# A nanobody against gamma-crystallin B

The target was gamma-crystallin B, a structural protein of the vertebrate eye lens.

Target sequence: MGKITFFEDRSFQGRCYECSSDCPNLQTYFSRCNSVRVDSGCWMLYERPNYQGHQYFLRRGEYPDYQQWMGFSDSIRSCCLIPQHSGTYRMRIYEKDDFRGQMSEITDDCLSLQDRFHFSEIHSLNVMEGCWVLYEMPSYRGRQYLLRPGEYRRYLDWGAANAKVGSFRRVMDFY

Starting nanobody: QVQLQESGGGLVQAGGSLRLSCAASGNTSILNLLGWYRQAPGKEREFVAAISKGGTTDYADSVKGRFTISRDNAKNTVYLQMNSLKPEDTAVYYCASFDFPYWGQGTQVTVSS

In silico complex, binder last:
Amino acid sequence: MGKITFFEDRSFQGRCYECSSDCPNLQTYFSRCNSVRVDSGCWMLYERPNYQGHQYFLRRGEYPDYQQWMGFSDSIRSCCLIPQHSGTYRMRIYEKDDFRGQMSEITDDCLSLQDRFHFSEIHSLNVMEGCWVLYEMPSYRGRQYLLRPGEYRRYLDWGAANAKVGSFRRVMDFY
Amino acid sequence: QVQLQESGGGLVQAGGSLRLSCAASGNTSILNLLGWYRQAPGKEREFVAAISKGGTTDYADSVKGRFTISRDNAKNTVYLQMNSLKPEDTAVYYCASFDFPYWGQGTQVTVSS
Repeated sequence: MGKITFFEDRSFQGRCYECSSDCPNLQTYFSRCNSVRVDSGCWMLYERPNYQGHQYFLRRGEYPDYQQWMGFSDSIRSCCLIPQHSGTYRMRIYEKDDFRGQMSEITDDCLSLQDRFHFSEIHSLNVMEGCWVLYEMPSYRGRQYLLRPGEYRRYLDWGAANAKVGSFRRVMDFY
Repeated sequence: QVQLQESGGGLVQAGGSLRLSCAASGNTSILNLLGWYRQAPGKEREFVAAISKGGTTDYADSVKGRFTISRDNAKNTVYLQMNSLKPEDTAVYYCASFDFPYWGQGTQVTVSS
């Protein structure tokens, strides 16, 4: 169980709503989200209901406006609590669709794919252990995509419009 | 908690230089990626530069080659050396953590022509 509180206005003002687990539809509880407090757990927030649209990764802390989670607007309509994971983190990233081409085994965060691997695209991946977040740009910037354990045979499988990946990190709670 | 405090802003003529500092205090051991955003009047905040504990850097295209980010891990301080300043660099510069949602209060940089 986690704890996240959504506020309609900046700086934790206005109507608020608290979740302890996944919510596929937040529309009935508030019409806009301009600040968020995460008291426990790691969360993925979604622009639209049913885990659709832009995705935003939040860990424990206070987010007094939507720019603090790199949001494009005050539209948050679903959320999920990302499973806590202890132990090793492991995934494989592939040059081509369907796990073809060159493979790299990943066990740690990466601030820049270009600097570390000399490429900037991932076309398929297999997440074996732990949850991860992919970022379109280096330094955890740009569009964000949650990866749960499982197979992703093409970039559309993680919700991306293209294969561009600049960075990625493990979903870890730093308590 | 973590607190971020900027310093070094001011007024400078185009072509000049400024050096910004950001001192981190509190539970700083959790901070890996620190850096700078800026916000000009009436515009959205934009990324400027970031640096990791290990020294890996990232720059926005608009400042690459003119700005240099550096870090003193012993002092928990990040520096932004801004050279060849242009009027379009005028903004409030915010120190930020990219790991956690910590932001400084901002420091004004004004570049006159």

The site included the target's Arg59 to Tyr63, Asp109 to Arg116, Pro138 to Arg141, and Arg169 to Tyr175. Numbering ran sequentially along each chain, without an antibody scheme. All structures and outcomes came from computational prediction and may not reflect real binding.

Each trial mutated the parent, the best nanobody so far. Mutated positions belong to the binder, and their contact partners to the target.

## The CDR loops and the target's arginines

Trial 1 changed Asp58 to Glu and Asp99 to Tyr. Asp58 in CDR2 had hydrogen-bonded to Ser139 and formed a salt bridge with Arg141, while Asp99 in CDR3 grazed Arg59 and Arg169. The short version: likely far worse binding. No reliable pose emerged. Glutamate kept the charge, so its extra length, the tyrosine's bulk, or both may have interfered.

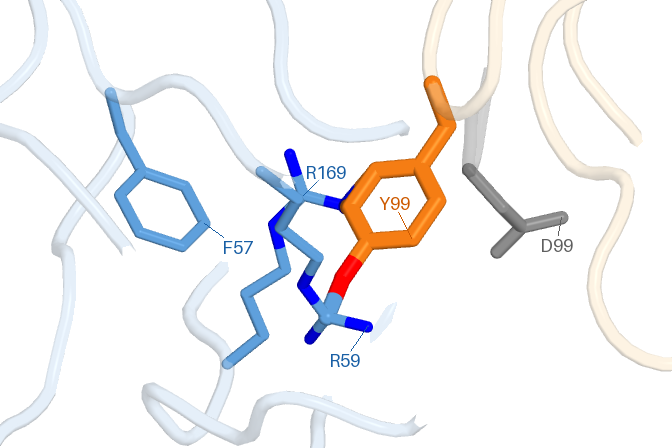
Asp99 to Tyr near the target's Arg59 and Arg169, with the old side chain gray, the new one orange and target residues blue. In every panel, a dashed line is a polar contact in that particular model; the text counts only contacts that most of the models share.

Trial 2 changed Leu33 to His and Pro101 to Val. Leu33 in CDR1 had rested against Leu111, Ser139 and Tyr140, and Pro101 in CDR3 against Gly61 and Tyr63. Owing to these mutations, the predicted complex weakened greatly. Its geometry was uncertain, and losing proline may have loosened CDR3.

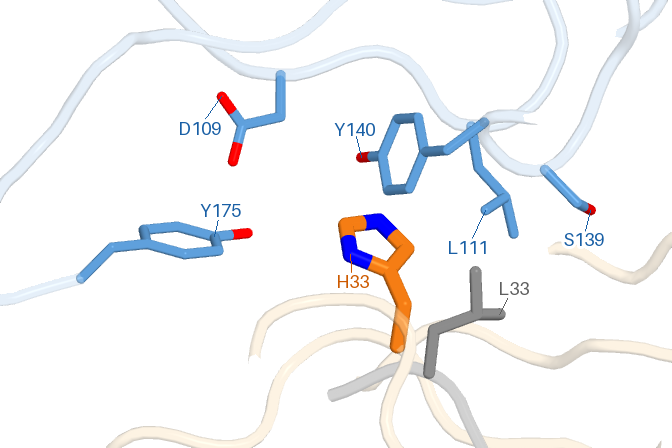
Leu33 to His near the target's Leu111, Ser139 and Tyr140.

Trial 3 changed Phe98 to Leu and Asp99 to Thr in CDR3. The ring had lain against Arg141, and the aspartate near Arg59 and Arg169. The variant's predicted engagement faded sharply. It found no convincing placement, perhaps because an acid suited those nearby arginines.

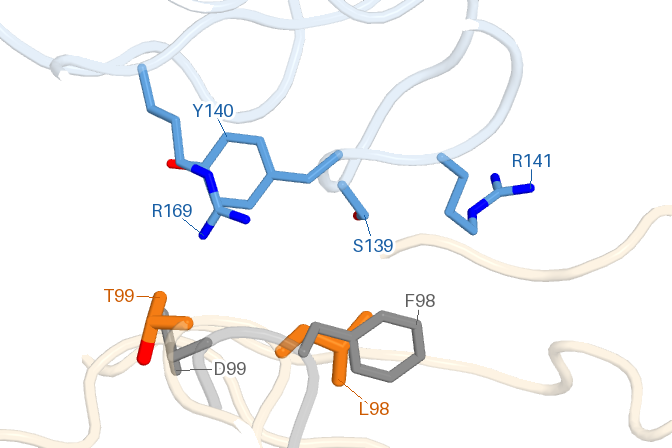
Phe98 to Leu and Asp99 to Thr near the target's Tyr140, Arg141 and Arg169.

Trial 4 changed Leu33 to Tyr and Pro101 to Met, replacing the residues against Leu111 and Tyr63, respectively. In short, binding was likely much worse. The pose was unresolved. Tyrosine could have crowded the interface, and methionine lacked proline's backbone restraint.

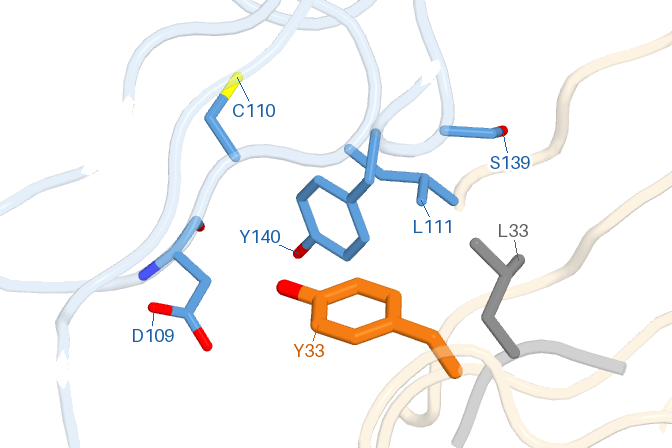
Leu33 to Tyr near the target's Asp109, Leu111 and Tyr140.

Trial 5 changed Ser52 to Asn and Asp58 to Ser in CDR2. Ser52 had brushed Leu111, and Asp58 had bonded to Ser139 and Arg141. With this pair, the modelled complex weakened severely. No dependable contacts remained to inspect, but serine could not have supplied the salt bridge.

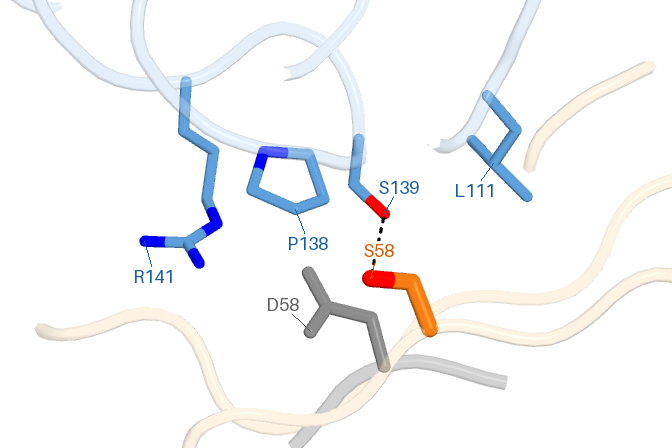
Asp58 to Ser near the target's Ser139 and Arg141.

## CDR1, CDR3 and the aromatic patches

Trial 6 changed Leu33 to Thr and Pro101 to Gln. The old residues had contacted Leu111 and Tyr140, and Gly61 and Tyr63, respectively. Expected engagement fell steeply. The binder could not be placed with confidence, and polar side chains may have suited these packing sites poorly.

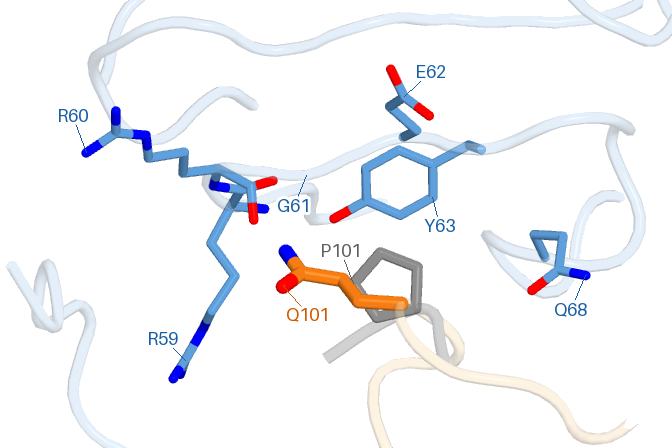
Pro101 to Gln, laid onto the parent's pose, near the target's Gly61 and Tyr63.

Trial 7 changed Asp58 to Leu and Phe100 to Trp. Asp58 had paired with Arg141, while Phe100 in CDR3 lay against Arg59 and Phe174. The short version was far poorer predicted binding. No clear pose formed. Leucine removed the charge facing Arg141, which might have sufficed regardless of the tryptophan.

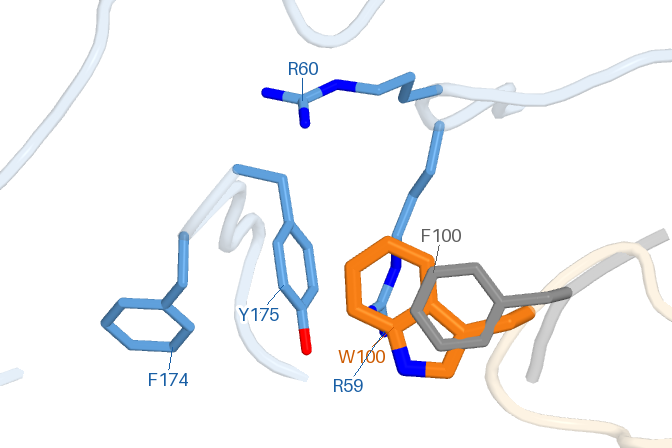
Phe100 to Trp near the target's Arg59 and Phe174.

Trial 8 changed Phe98 to Gly and Asp99 to Thr, removing the ring against Arg141 and the acid near Arg59 and Arg169. Owing to the pair, the computed complex became much weaker. Its arrangement was doubtful. Glycine offered no side chain for packing, though the threonine, shared with trial 3, was also suspect.

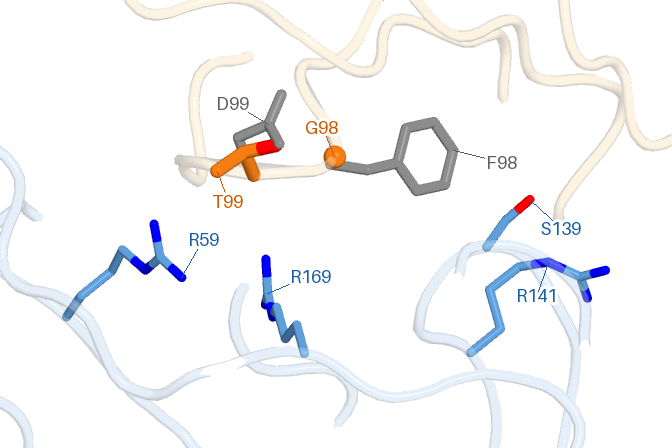
Phe98 to Gly and Asp99 to Thr, laid onto the parent's pose, near the target's Arg59, Arg141 and Arg169.

Trial 9 changed Asp99 to Trp and Pro101 to Lys. These had skimmed Arg59 and Arg169 and rested on Gly61 and Tyr63, respectively. The variant's engagement likely dropped a long way. No trustworthy pose appeared, possibly because a bulkier, more positive CDR3 suited this arginine-rich surface poorly.

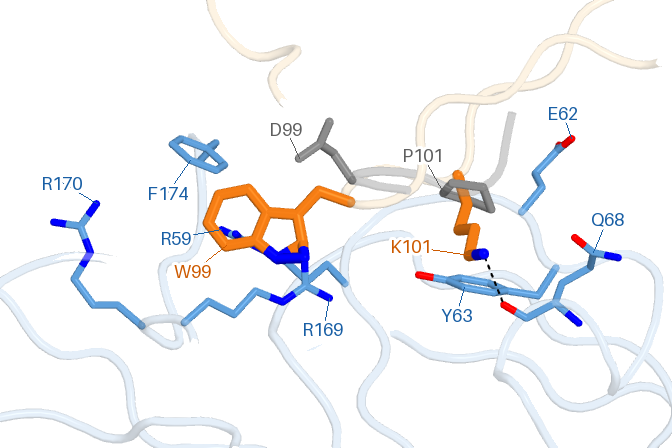
Asp99 to Trp and Pro101 to Lys near the target's Arg59, Tyr63 and Arg169.

Trial 10 changed Leu33 to Ala and Phe100 to Leu. Leu33 had touched Leu111, Ser139 and Tyr140, and Phe100 had touched Arg59 and Phe174. In short, predicted binding was far better, and this variant became the parent. Ala33 only grazed Leu111 and Tyr140, while Leu100 kept the ring's partners. The binder's Ile30, Phe47 and Ala50 gained packing on the target's Phe174, Ser139 and Leu111, respectively. Smaller side chains may have let the surfaces settle together, though neither mutation was tested alone.

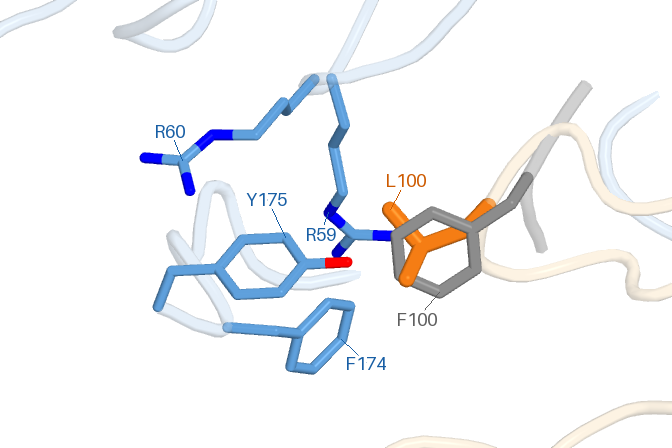
Phe100 to Leu near the target's Arg59, Phe174 and Tyr175.

## Backbone contacts in CDR2 and CDR3

Trial 11 changed Thr57 to Pro and Phe98 to Asn. In this parent, Thr57 in CDR2 made a backbone hydrogen bond to Asp115. Phe98 now lay on Ser139 and Tyr140, with a backbone bond to Arg169. With these mutations, the predicted complex weakened greatly. Its pose was indeterminate. Proline lacks a backbone NH and could have disrupted the Asp115 bond, while asparagine offered little nonpolar surface.

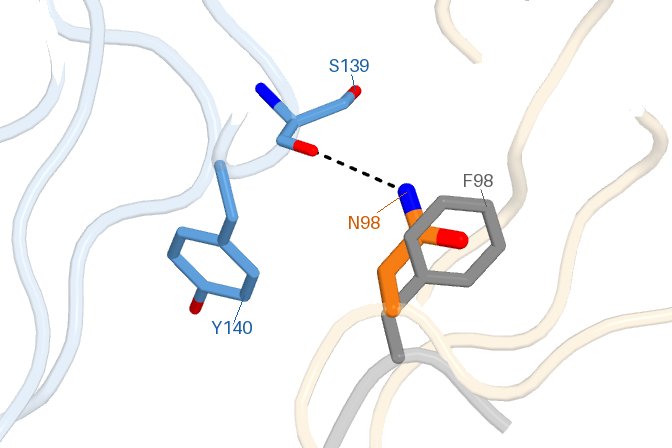
Phe98 to Asn near the target's Ser139 and Tyr140.

Trial 12 changed Thr57 to Glu and Asp99 to Gln. Thr57 had bonded to Asp115, and Asp99 had made a backbone bond to Arg59 while sitting near the like-charged Asp109. Modelled engagement faded markedly. No credible pose resulted. Any relief of repulsion at Asp109 may have been outweighed by adding an acid near Asp115 or removing one near the arginines.

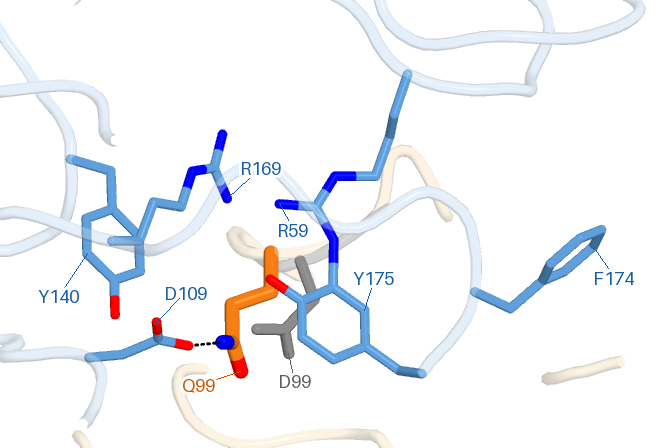
Asp99 to Gln near the target's Arg59, Asp109 and Arg169.

Trial 13 changed Thr57 to Ile and Phe98 to Leu, at the positions contacting Asp115 and Ser139, Tyr140 and Arg169, respectively. The short version was likely better binding, and both mutations were carried forward. Both backbone bonds persisted, and Leu98 packed where the ring had, so the contacts did not explain the gain. Leu98 had also appeared in trial 3, suggesting that Thr99 or the earlier parent accounted for that loss.

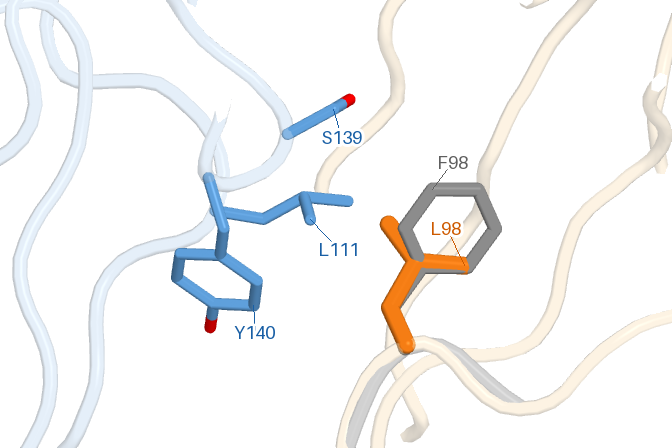
Phe98 to Leu near the target's Leu111, Ser139 and Tyr140.

## Around the target's Leu111 and Tyr140

Trial 14 changed Ala50 to Leu and Asp58 to Gln in CDR2. Ala50 had rested on Leu111, and Asp58 had packed on Pro138 while bonding to Ser139 and Arg141. Owing to these changes, the complex was expected to weaken severely. Placement was unreliable. Leucine may have overfilled a tight spot, and glutamine lacked the charge for Arg141.

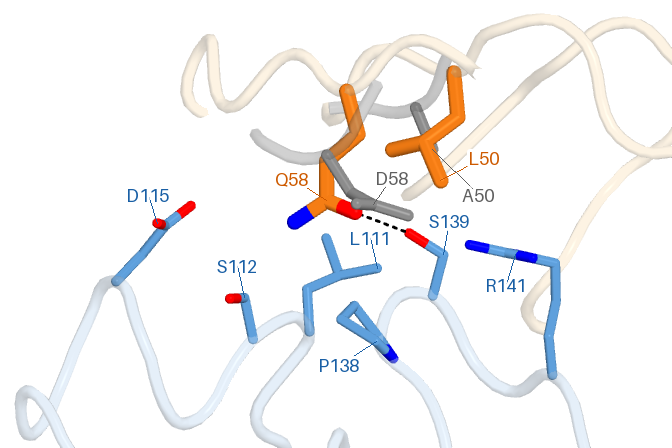
Asp58 to Gln and Ala50 to Leu near the target's Leu111, Ser139 and Arg141.

Trial 15 changed Ile57 to Leu and Leu98 to Val. Their backbones had bonded to Asp115 and Arg169, respectively, and Leu98 had lain on Ser139 and Tyr140. Predicted engagement declined. Leu57 kept its bond and Val98 its packing, but the Arg169 bond passed to the binder's Asp99, and its Ala33 now packed on Leu111. The shorter valine may have shifted CDR3, though Leu57 could also have contributed.

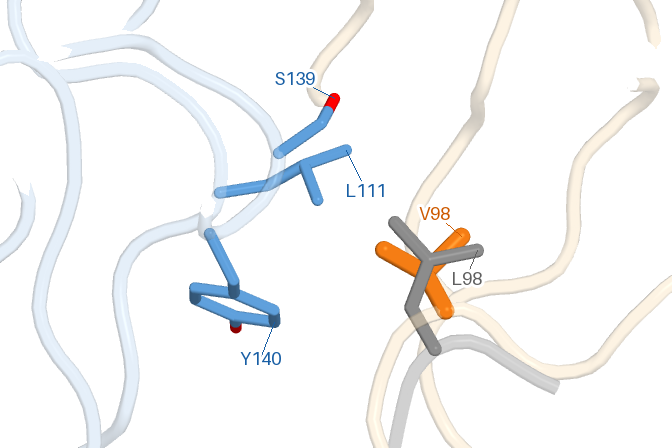
Leu98 to Val near the target's Ser139 and Tyr140.

Trial 16 changed Asp58 to Ser and Leu98 to Asp. Both old residues had touched Ser139, with Asp58 also meeting Arg141 and Leu98 meeting Tyr140. In short, binding was likely far worse. No pose was well defined. Losing the salt bridge and putting a charge on a packing surface were both plausible causes.

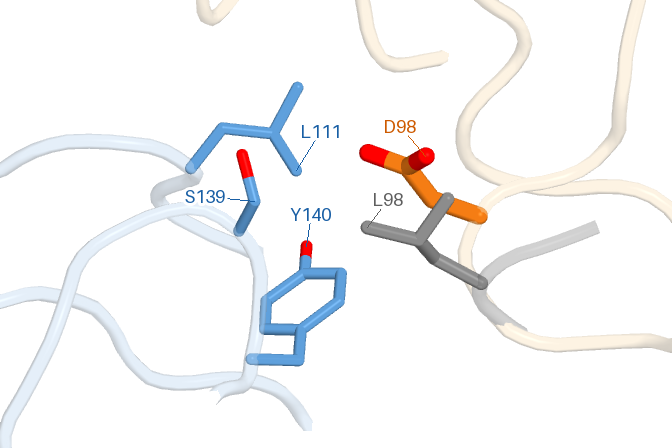
Leu98 to Asp near the target's Leu111, Ser139 and Tyr140.

## The target's Arg116 and C-terminal tail

Trial 17 changed Gly54 to Asp and Leu100 to Tyr. Gly54 in CDR2 had made no consistent contact, while Leu100 lay against Arg59, Phe174 and Tyr175. With this pair, the predicted complex strengthened, and both mutations were kept. Asp54 formed a salt bridge with Arg116. Tyr100 retained the packing, reached Arg60, and hydrogen-bonded to Asp173 and the backbone of Phe174. The binder's Glu44 lost its packing on the target's Gln67. The new polar contacts probably helped, but their shares could not be separated.

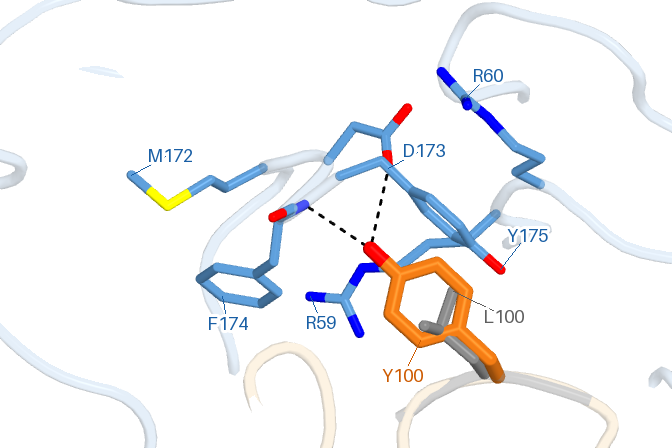
Leu100 to Tyr near the target's Arg59, Arg60, Asp173 and Phe174.

## The whole interface

The best design came from trial 17 and carried Ala33, Asp54, Ile57, Leu98 and Tyr100. Its modelled interface was confident, and it was predicted to bind far better than the start.

Final nanobody: QVQLQESGGGLVQAGGSLRLSCAASGNTSILNALGWYRQAPGKEREFVAAISKDGTIDYADSVKGRFTISRDNAKNTVYLQMNSLKPEDTAVYYCASLDYPYWGQGTQVTVSS

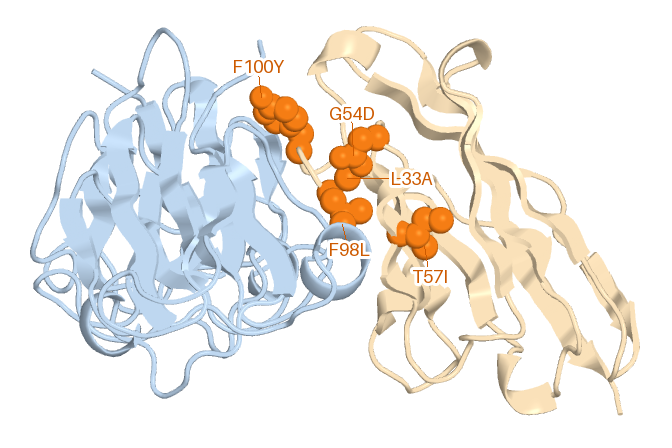
The final complex, with the target pale blue, the binder pale orange and side chains that differ from the start as orange spheres.

The predictions favored acids facing the target's arginines: binder Asp58 at Arg141 and Ser139, and Asp54 at Arg116. They also favored small residues at binder positions 33 and 50 beside the target's Leu111, and isoleucine at 57, whose backbone bonded to Asp115.

In CDR3, they favored nonpolar Leu98 on the target's Ser139 and Tyr140, Asp99 beside Arg59, and rigid Pro101 against Gly61 to Tyr63. Tyr100 supplied a ring and a hydroxyl for the patch between the target's Arg59 and its tail. The binder's Ile30 and Tyr102 also engaged that tail, while framework Phe47 and Trp103 met the target's Arg141 and Gln68, respectively.

The changes to avoid were replacing binder Asp58, Asp99 or Pro101, putting bulky residues at 33 or 50, proline or glutamate at 57, and glycine or polar residues at 98. Each accompanied a large predicted loss, though always alongside a second mutation.